User: The target is an ester cyclase from Streptomyces.

Target sequence: MSLSLGNDTSALAGAVLKVYESGDLDRVEELISPELVDHNQPAGTGSGIDAVRVLVRSVKEGFSGTRIEEIFRGATADGWAVSQWRMTAVHTGDWFGVPATGREVSFTGIDLWRAENGRMVEVRHAEDLLQLQMQLTG

Starting binder: GLQDAKKAQAYVKANPDELSEAAIKTMKDYLATGPSDTLEYEGMAKTLAEYLIHHGRLDEAVKVIEDYLAKQ

Folding the sequences together gives this model.
Amino acid sequence: MSLSLGNDTSALAGAVLKVYESGDLDRVEELISPELVDHNQPAGTGSGIDAVRVLVRSVKEGFSGTRIEEIFRGATADGWAVSQWRMTAVHTGDWFGVPATGREVSFTGIDLWRAENGRMVEVRHAEDLLQLQMQLTG
Amino acid sequence: GLQDAKKAQAYVKANPDELSEAAIKTMKDYLATGPSDTLEYEGMAKTLAEYLIHHGRLDEAVKVIEDYLAKQ
Repeated sequence: MSLSLGNDTSALAGAVLKVYESGDLDRVEELISPELVDHNQPAGTGSGIDAVRVLVRSVKEGFSGTRIEEIFRGATADGWAVSQWRMTAVHTGDWFGVPATGREVSFTGIDLWRAENGRMVEVRHAEDLLQLQMQLTG
Repeated sequence: GLQDAKKAQAYVKANPDELSEAAIKTMKDYLATGPSDTLEYEGMAKTLAEYLIHHGRLDEAVKVIEDYLAKQ
């Protein structure tokens, strides 16, 4: 066993951000359990892991030059990894029905992760989608 | 109300290193009673959680996110 329980979740949270940055969909199954519970999962996206695939794909297809900076990464006393991040990119493709604008975007989010057996099994998250929406329409 | 919460939100974004318990309370009060199905509500929860994280109040930040999701 190559990972400890507390450090495993925090390290996995960092790896998930790298997947979003690269768009490497093949890595999703290595990091995310097929049994993932996503408490913010959009209706109609199938399992929680399917929602992750949809989001990784949406970033890959909608944006170019994507970089994701870790603002904070740590753990709560009860075992959640907290990941605070900033994404910067250029809106060069369709993103959930919004045609490419060519605008630069920068917005932040917070993910709360829990892992079992080296893969994420539970997530809670909040993003500043109003900030993103204003950047794309403003 | 929302107007006061938006002012608190703007304040903490502009002054992240300055701890303001009043701004925290104002944002928490809005999150407790405001319309939870808006982008403003989601952004408020995220801003408060980020501010709490910045000030080392991690367990409180998690509680903010958990409460936000419980209203969705």

Advisor: All structures and binding outcomes here are computational estimates, and none has been measured.

User: What happens on changing the binder's leucine 58 to aspartate?

Advisor: The modelled interface deteriorates, so the start remains the running best. Leu58, in helix 4, rests against the target's Phe72, Thr76 and Val82. Aspartate keeps only Phe72, and the binder shifts, with its Glu50 hydrogen bond moving from target Thr108 to Gln84. A charge probably suits this largely nonpolar patch poorly.

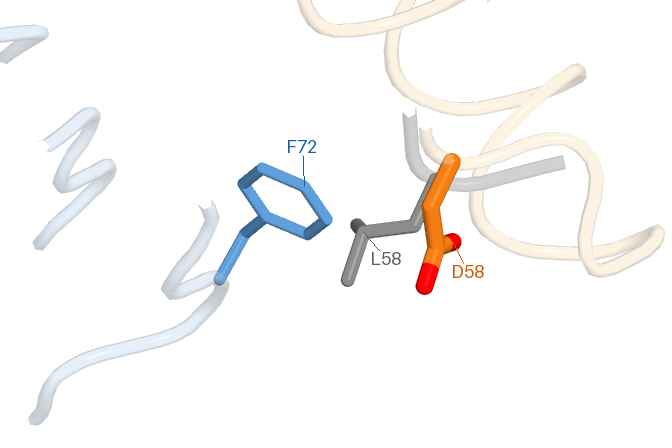
Leucine 58 to aspartate near target Phe72, with the old binder laid onto the new pose, the old side chain gray, the new one orange and target residues blue. Only one of the repeated predictions is pictured each time, with dashes for its possible hydrogen bonds; a bond that most other predictions lack is treated as absent in the text.

User: And leucine 39 to proline with lysine 46 to valine?

Advisor: Predicted affinity increases greatly, and both helix 3 edits are carried forward. Pro39 touches target Leu130, as leucine did. Lys46 hydrogen-bonded to target Thr108 and lay against Glu127 and Asp128, whereas Val46 meets Ala126 and Glu127. Binder Tyr68 also reaches Ala126. A compact side chain may sit better against this strand, though this variant cannot separate the edits.

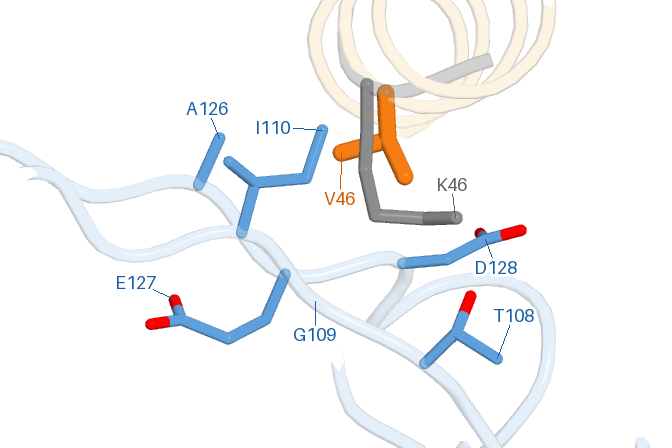
Lysine 46 to valine beside target Thr108, Ala126, Glu127 and Asp128.

User: What about glutamate 42 to arginine?

Advisor: It is predicted to be strongly deleterious. Glu42, in helix 3, lies against target Glu127, so reversing its charge might look attractive. Yet arginine finds no steady partner. The lost contact may matter more than the relief of repulsion.

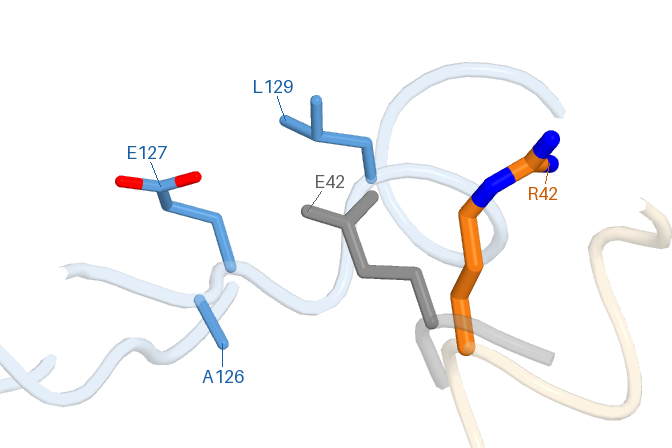
Glutamate 42 to arginine near target Ala126, Glu127 and Leu129.

User: How about glutamate 40 to alanine with glutamate 50 to threonine?

Advisor: The modelled interface deteriorates sharply, and the binder cannot be placed reliably. In the running best, Glu40 only grazes target Leu130, while Glu50, also in helix 3, touches Gln84 and Ile110 and hydrogen-bonds to Thr108. Losing Glu50 seems the likelier cause, but the edits come together.

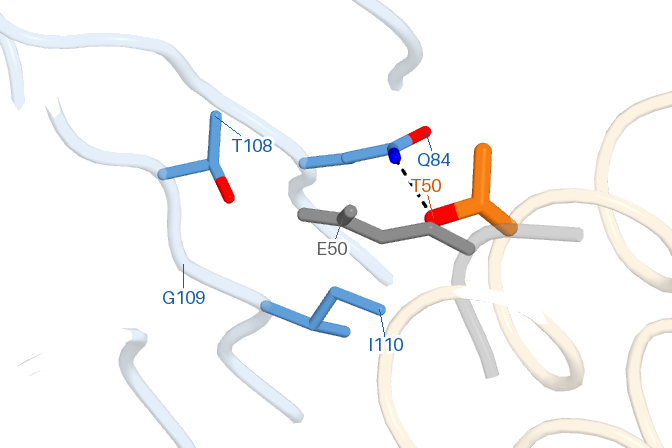
Glutamate 50 to threonine beside target Gln84, Thr108 and Ile110.

User: What does isoleucine 65 to leucine do?

Advisor: Predicted affinity decreases steeply. This helix 4 position keeps target Leu112 and adds Ile110, while binder Leu58 loses target Thr76. The altered branching may nudge the helix, but the contacts do not explain so large a drop.

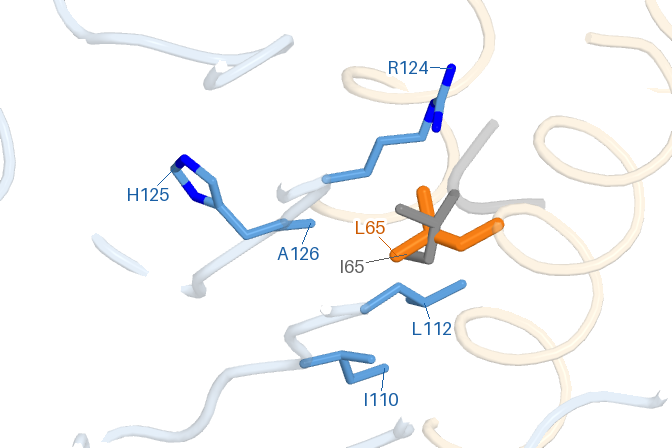
Isoleucine 65 to leucine near target Ile110, Leu112 and Arg124.

User: And valine 46 to arginine with isoleucine 53 to leucine?

Advisor: The pair is predicted to be highly deleterious, leaving no trustworthy binding arrangement. Beforehand, Val46 meets target Ala126 and Glu127, and Ile53, further along helix 3, meets Phe72 and Ile110. Arginine may be too long for its site, though either edit could contribute.

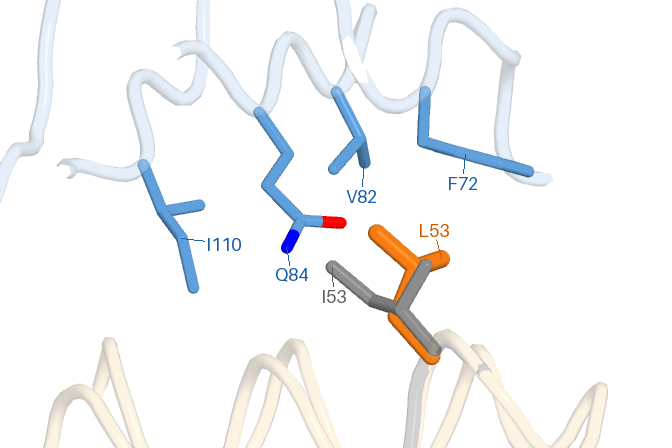
Isoleucine 53 to leucine near target Phe72, Val82, Gln84 and Ile110, with the variant laid onto the earlier pose.

User: How does leucine 58 to phenylalanine fare?

Advisor: The modelled interface deteriorates greatly. In the running best, Leu58 nestles among the target's Phe72, Ala75, Thr76 and Val82. The ring trades Thr76 for Gly74. Since both side chains are nonpolar, shape appears to matter here as well as greasiness.

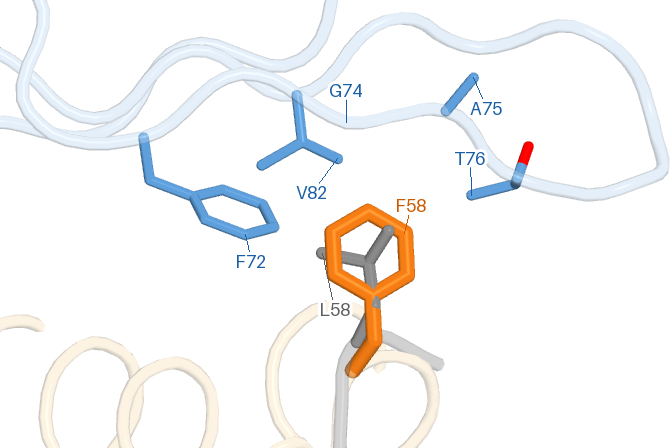
Leucine 58 to phenylalanine among target Phe72, Gly74, Ala75, Thr76 and Val82.

User: What about glutamate 50 to serine with isoleucine 65 to valine?

Advisor: There is a large decrease in predicted affinity, and the binder sits differently. Ser50 lacks the hydrogen bond to target Thr108 and only brushes Gln84 and Ile110. Val65 keeps target Leu112 and adds Val82. Shortening both side chains may remove support for the earlier pose, with each edit's share unknown.

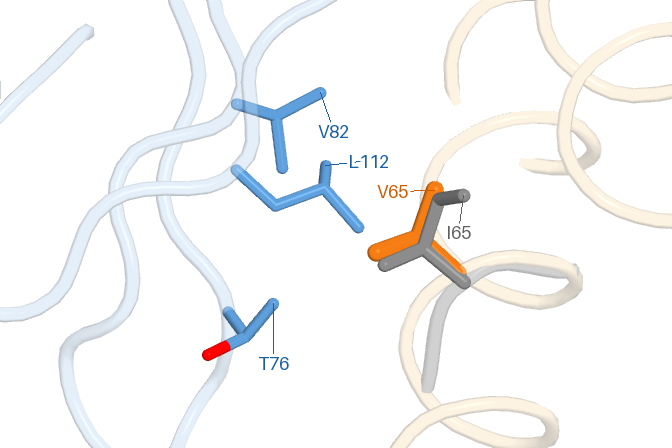
Isoleucine 65 to valine near target Thr76, Val82 and Leu112, with the old binder laid onto the new pose.

User: And valine 46 to arginine alone?

Advisor: It is predicted to be severely deleterious. No dependable pose emerges, so this edit can disrupt the model without a change at binder position 53. The space valine fills against target Ala126 and Glu127 probably cannot take so long a side chain, despite the acidic residues nearby.

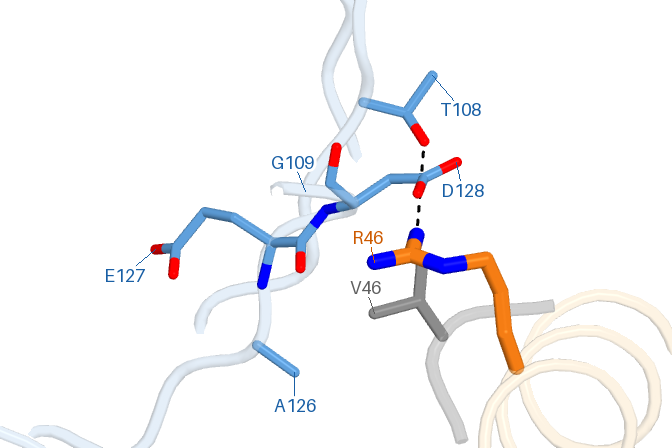
Valine 46 to arginine beside target Thr108, Ala126, Glu127 and Asp128.

User: What happens with glutamate 50 to lysine?

Advisor: Predicted affinity decreases. Lysine still reaches target Gln84 and Ile110 and hydrogen-bonds to Thr108, but it brings a positive charge close to target Arg86. That repulsion plausibly accounts for the loss.

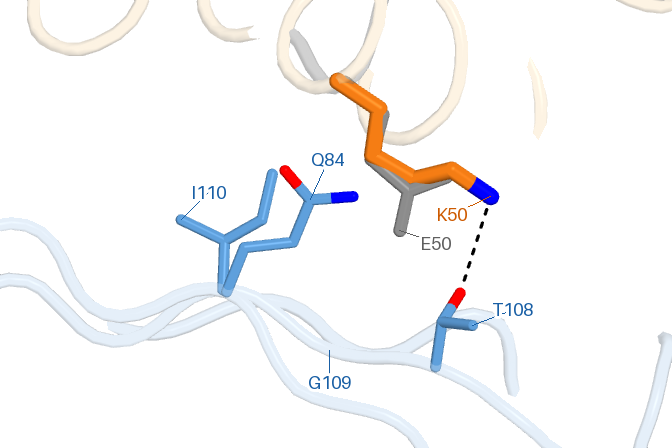
Glutamate 50 to lysine near target Gln84, Thr108 and Ile110.

User: And glutamate 50 to proline?

Advisor: The modelled interface deteriorates badly, with the binder's placement left uncertain. Proline cannot replace glutamate's hydrogen bond to target Thr108. It also lacks the backbone hydrogen that a helix interior relies on, so it may distort helix 3.

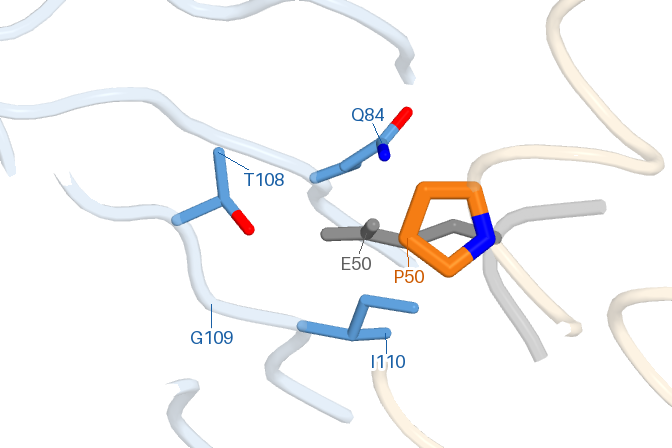
Glutamate 50 to proline beside target Gln84, Thr108 and Ile110.

User: How about valine 46 to threonine?

Advisor: This edit is predicted to be deleterious. Threonine hydrogen-bonds to the backbone of target Glu127 and touches Asp128, which also gains a salt bridge with binder Lys13. However, the contact with target Ala126 goes. As threonine and valine are similar in size, nonpolar contact seems worth more here than the added polar bonds.

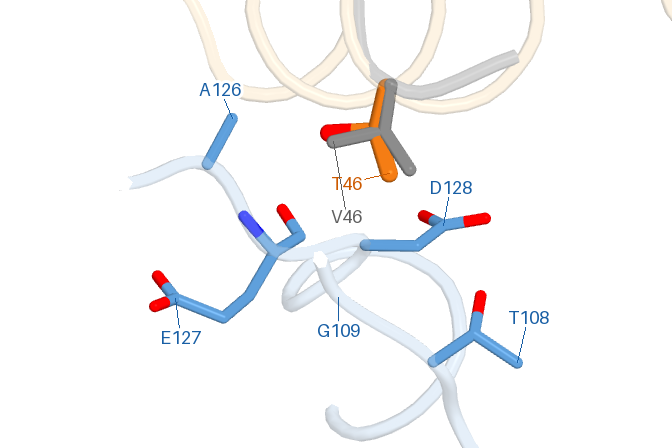
Valine 46 to threonine near target Ala126, Glu127 and Asp128.

User: What does leucine 69 to tyrosine do?

Advisor: It is predicted to be neutral and is not kept. Near the end of helix 4, tyrosine retains target Asn40 and Arg124, adds His39 and His125, and hydrogen-bonds to the His125 backbone. Binder Lys13 gains a salt bridge with target Asp128. Meanwhile, binder Ile53 loses target Ile110 and binder Glu66 approaches the like-charged target Asp78, so gains and losses may cancel.

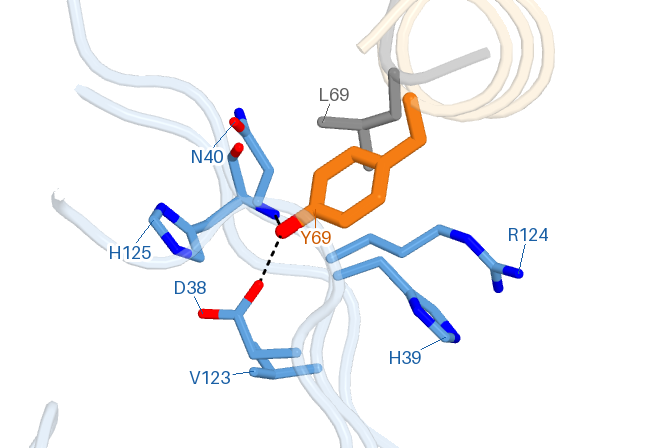
Leucine 69 to tyrosine among target His39, Asn40, Arg124 and His125.

User: And glutamate 50 to leucine?

Advisor: Predicted affinity decreases sharply, and the model settles on no convincing pose. Leucine might suit target Ile110, but its side chain cannot hydrogen-bond to Thr108. Together with the milder loss for lysine, this suggests that the position needs both reach and a polar tip.

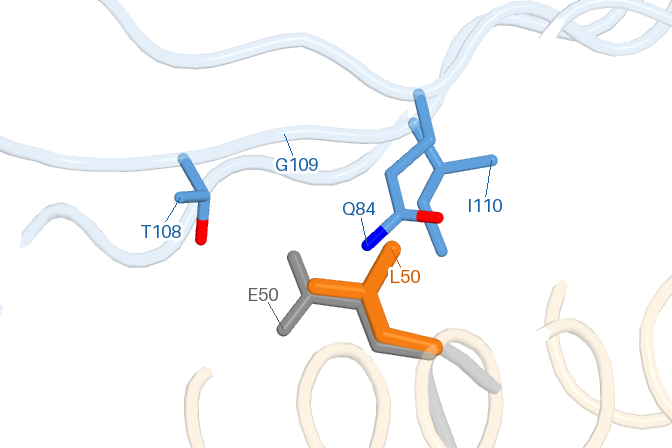
Glutamate 50 to leucine near target Gln84, Thr108 and Ile110, with the variant laid onto the earlier pose.

User: What about glutamate 42 to histidine with leucine 58 to methionine?

Advisor: Together they are predicted to be strongly deleterious. His42 gives up target Glu127 and merely skims Asp128. Met58 keeps target Ala75, Thr76 and Val82 but exchanges Phe72 for Gly74. Either lost contact could be responsible.

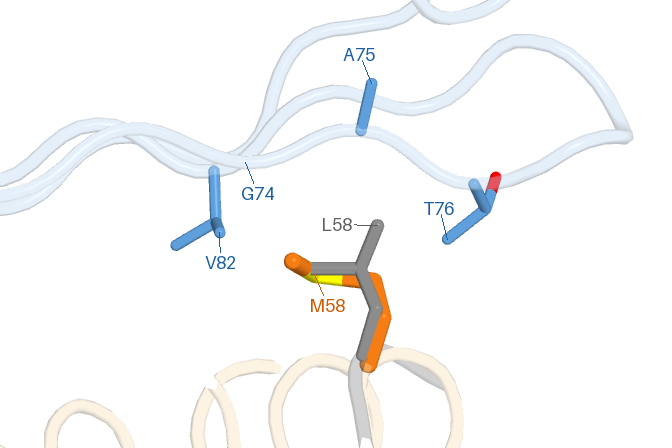
Leucine 58 to methionine near target Gly74, Ala75, Thr76 and Val82, with the old binder laid onto the new pose.

User: How does glutamate 66 to phenylalanine fare?

Advisor: The modelled interface improves, and this variant becomes the running best. Glu66, in helix 4, hardly reaches target Trp80 and Arg124, whereas phenylalanine lies against both and against Leu112. The ring probably covers this aromatic and aliphatic surface better than a carboxylate can. Elsewhere, binder Val46 gains target Asp128, and binder Ile53 loses target Ile110.

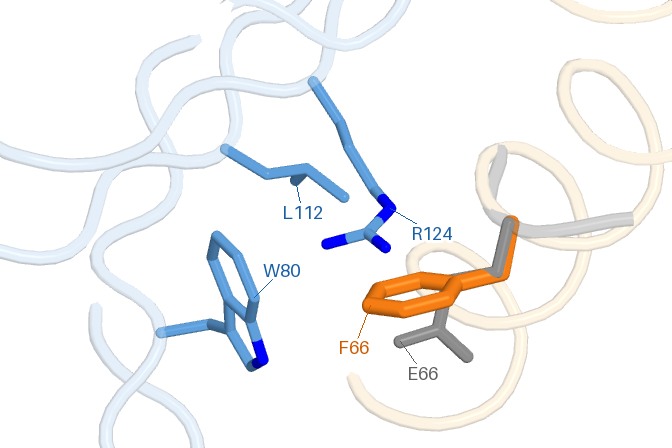
Glutamate 66 to phenylalanine beside target Trp80, Leu112 and Arg124.

User: And lysine 13 to serine with isoleucine 53 to leucine?

Advisor: Predicted affinity is about unchanged, and neither edit is kept. Serine loses the faint contact that Lys13, in helix 1, makes with target Asp128. Leu53 keeps target Phe72 and adds Val82, Gln84 and Ile110. The edits may offset each other or both matter little, but leucine appears tolerable in this setting.

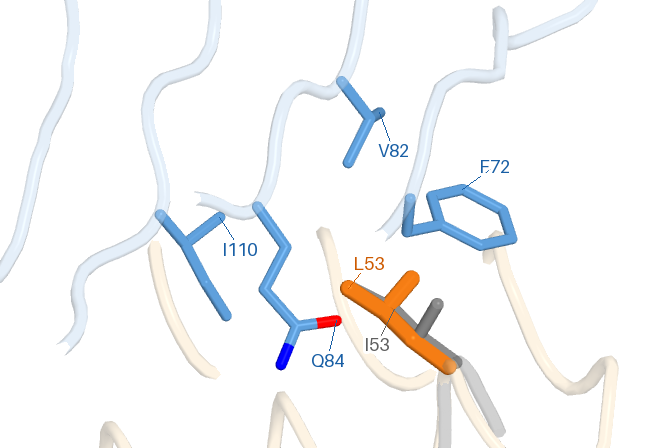
Isoleucine 53 to leucine among target Phe72, Val82, Gln84 and Ile110.

User: What happens with proline 39 to leucine?

Advisor: The edit is predicted to be beneficial, so the starting residue returns to the running best. Proline touches only target Leu130, while leucine now spans Leu129, Leu130 and Gln133, probably covering that helix more fully. This suggests that valine at position 46 drove the earlier paired gain, although the surrounding design has since changed.

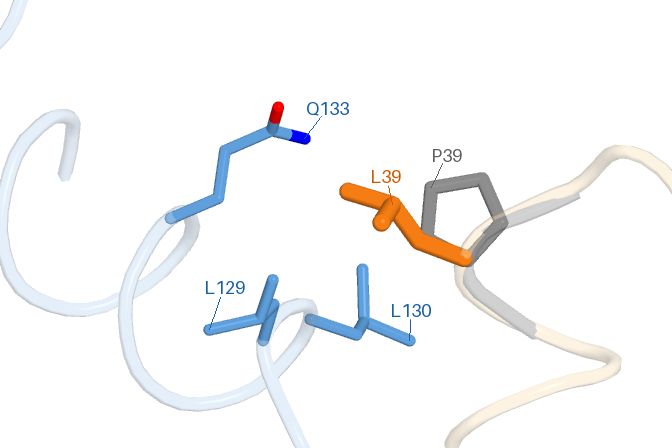
Proline 39 to leucine beside target Leu129, Leu130 and Gln133.

User: What about lysine 6 to leucine?

Advisor: The modelled interface stays much the same, and the running best stands. Neither side chain at this helix 1 position makes lasting contact with the target, which probably explains the indifference.

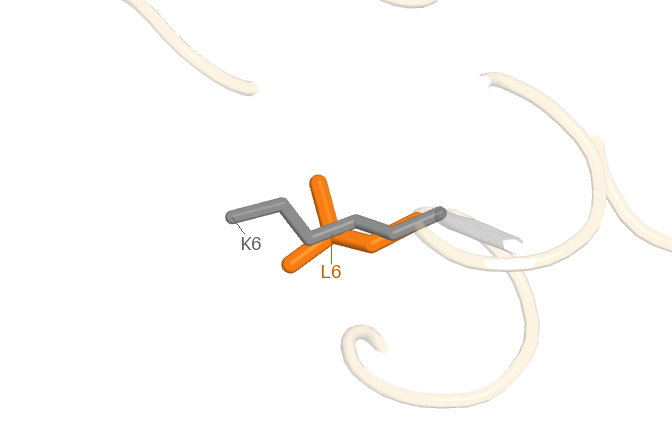
Lysine 6 to leucine, with no target residue close enough to be drawn.

User: Which design is best overall?

Advisor: It differs from the start by lysine 46 to valine and glutamate 66 to phenylalanine. Its interface is confidently modelled, and its predicted affinity is far higher.

Final binder: GLQDAKKAQAYVKANPDELSEAAIKTMKDYLATGPSDTLEYEGMAVTLAEYLIHHGRLDEAVKVIFDYLAKQ

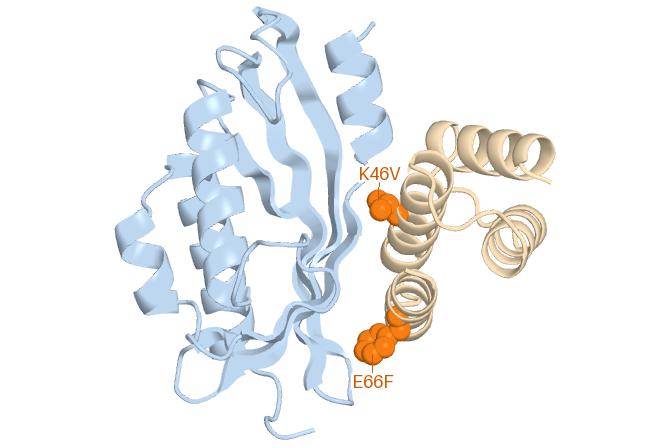
The whole final complex, with the target pale blue, the binder pale orange and side chains that differ from the start as orange spheres.

User: What does this target want from a binder?

Advisor: The predictions favor helices 3 and 4 laying well-fitted, mostly nonpolar side chains across the target's strands and an adjoining helix. On binder helix 3, that means Leu39 against target Leu129 and Leu130, and a compact Val46 against Ala126 and Glu127. Glutamate is preferred at binder position 50, where it hydrogen-bonds to target Thr108, and at position 42, despite the nearby target Glu127.

On binder helix 4, they favor Leu58 in the target's Phe72, Thr76 and Val82 patch, Ile65 against Leu112, and an aromatic Phe66 beside Trp80 and Arg124. Binder Val62 and Tyr68 also make contact but are untested, while positions 53 and 69 appear to allow some latitude.

The predictions argue against arginine at 42 or 46, threonine at 46, and proline, a nonpolar side chain or a positive charge at 50. They also disfavor aspartate or a bulky ring at 58, and even leucine at 65. Added contacts alone do not reliably raise predicted affinity, so the side chain's shape and polarity should match the patch it faces.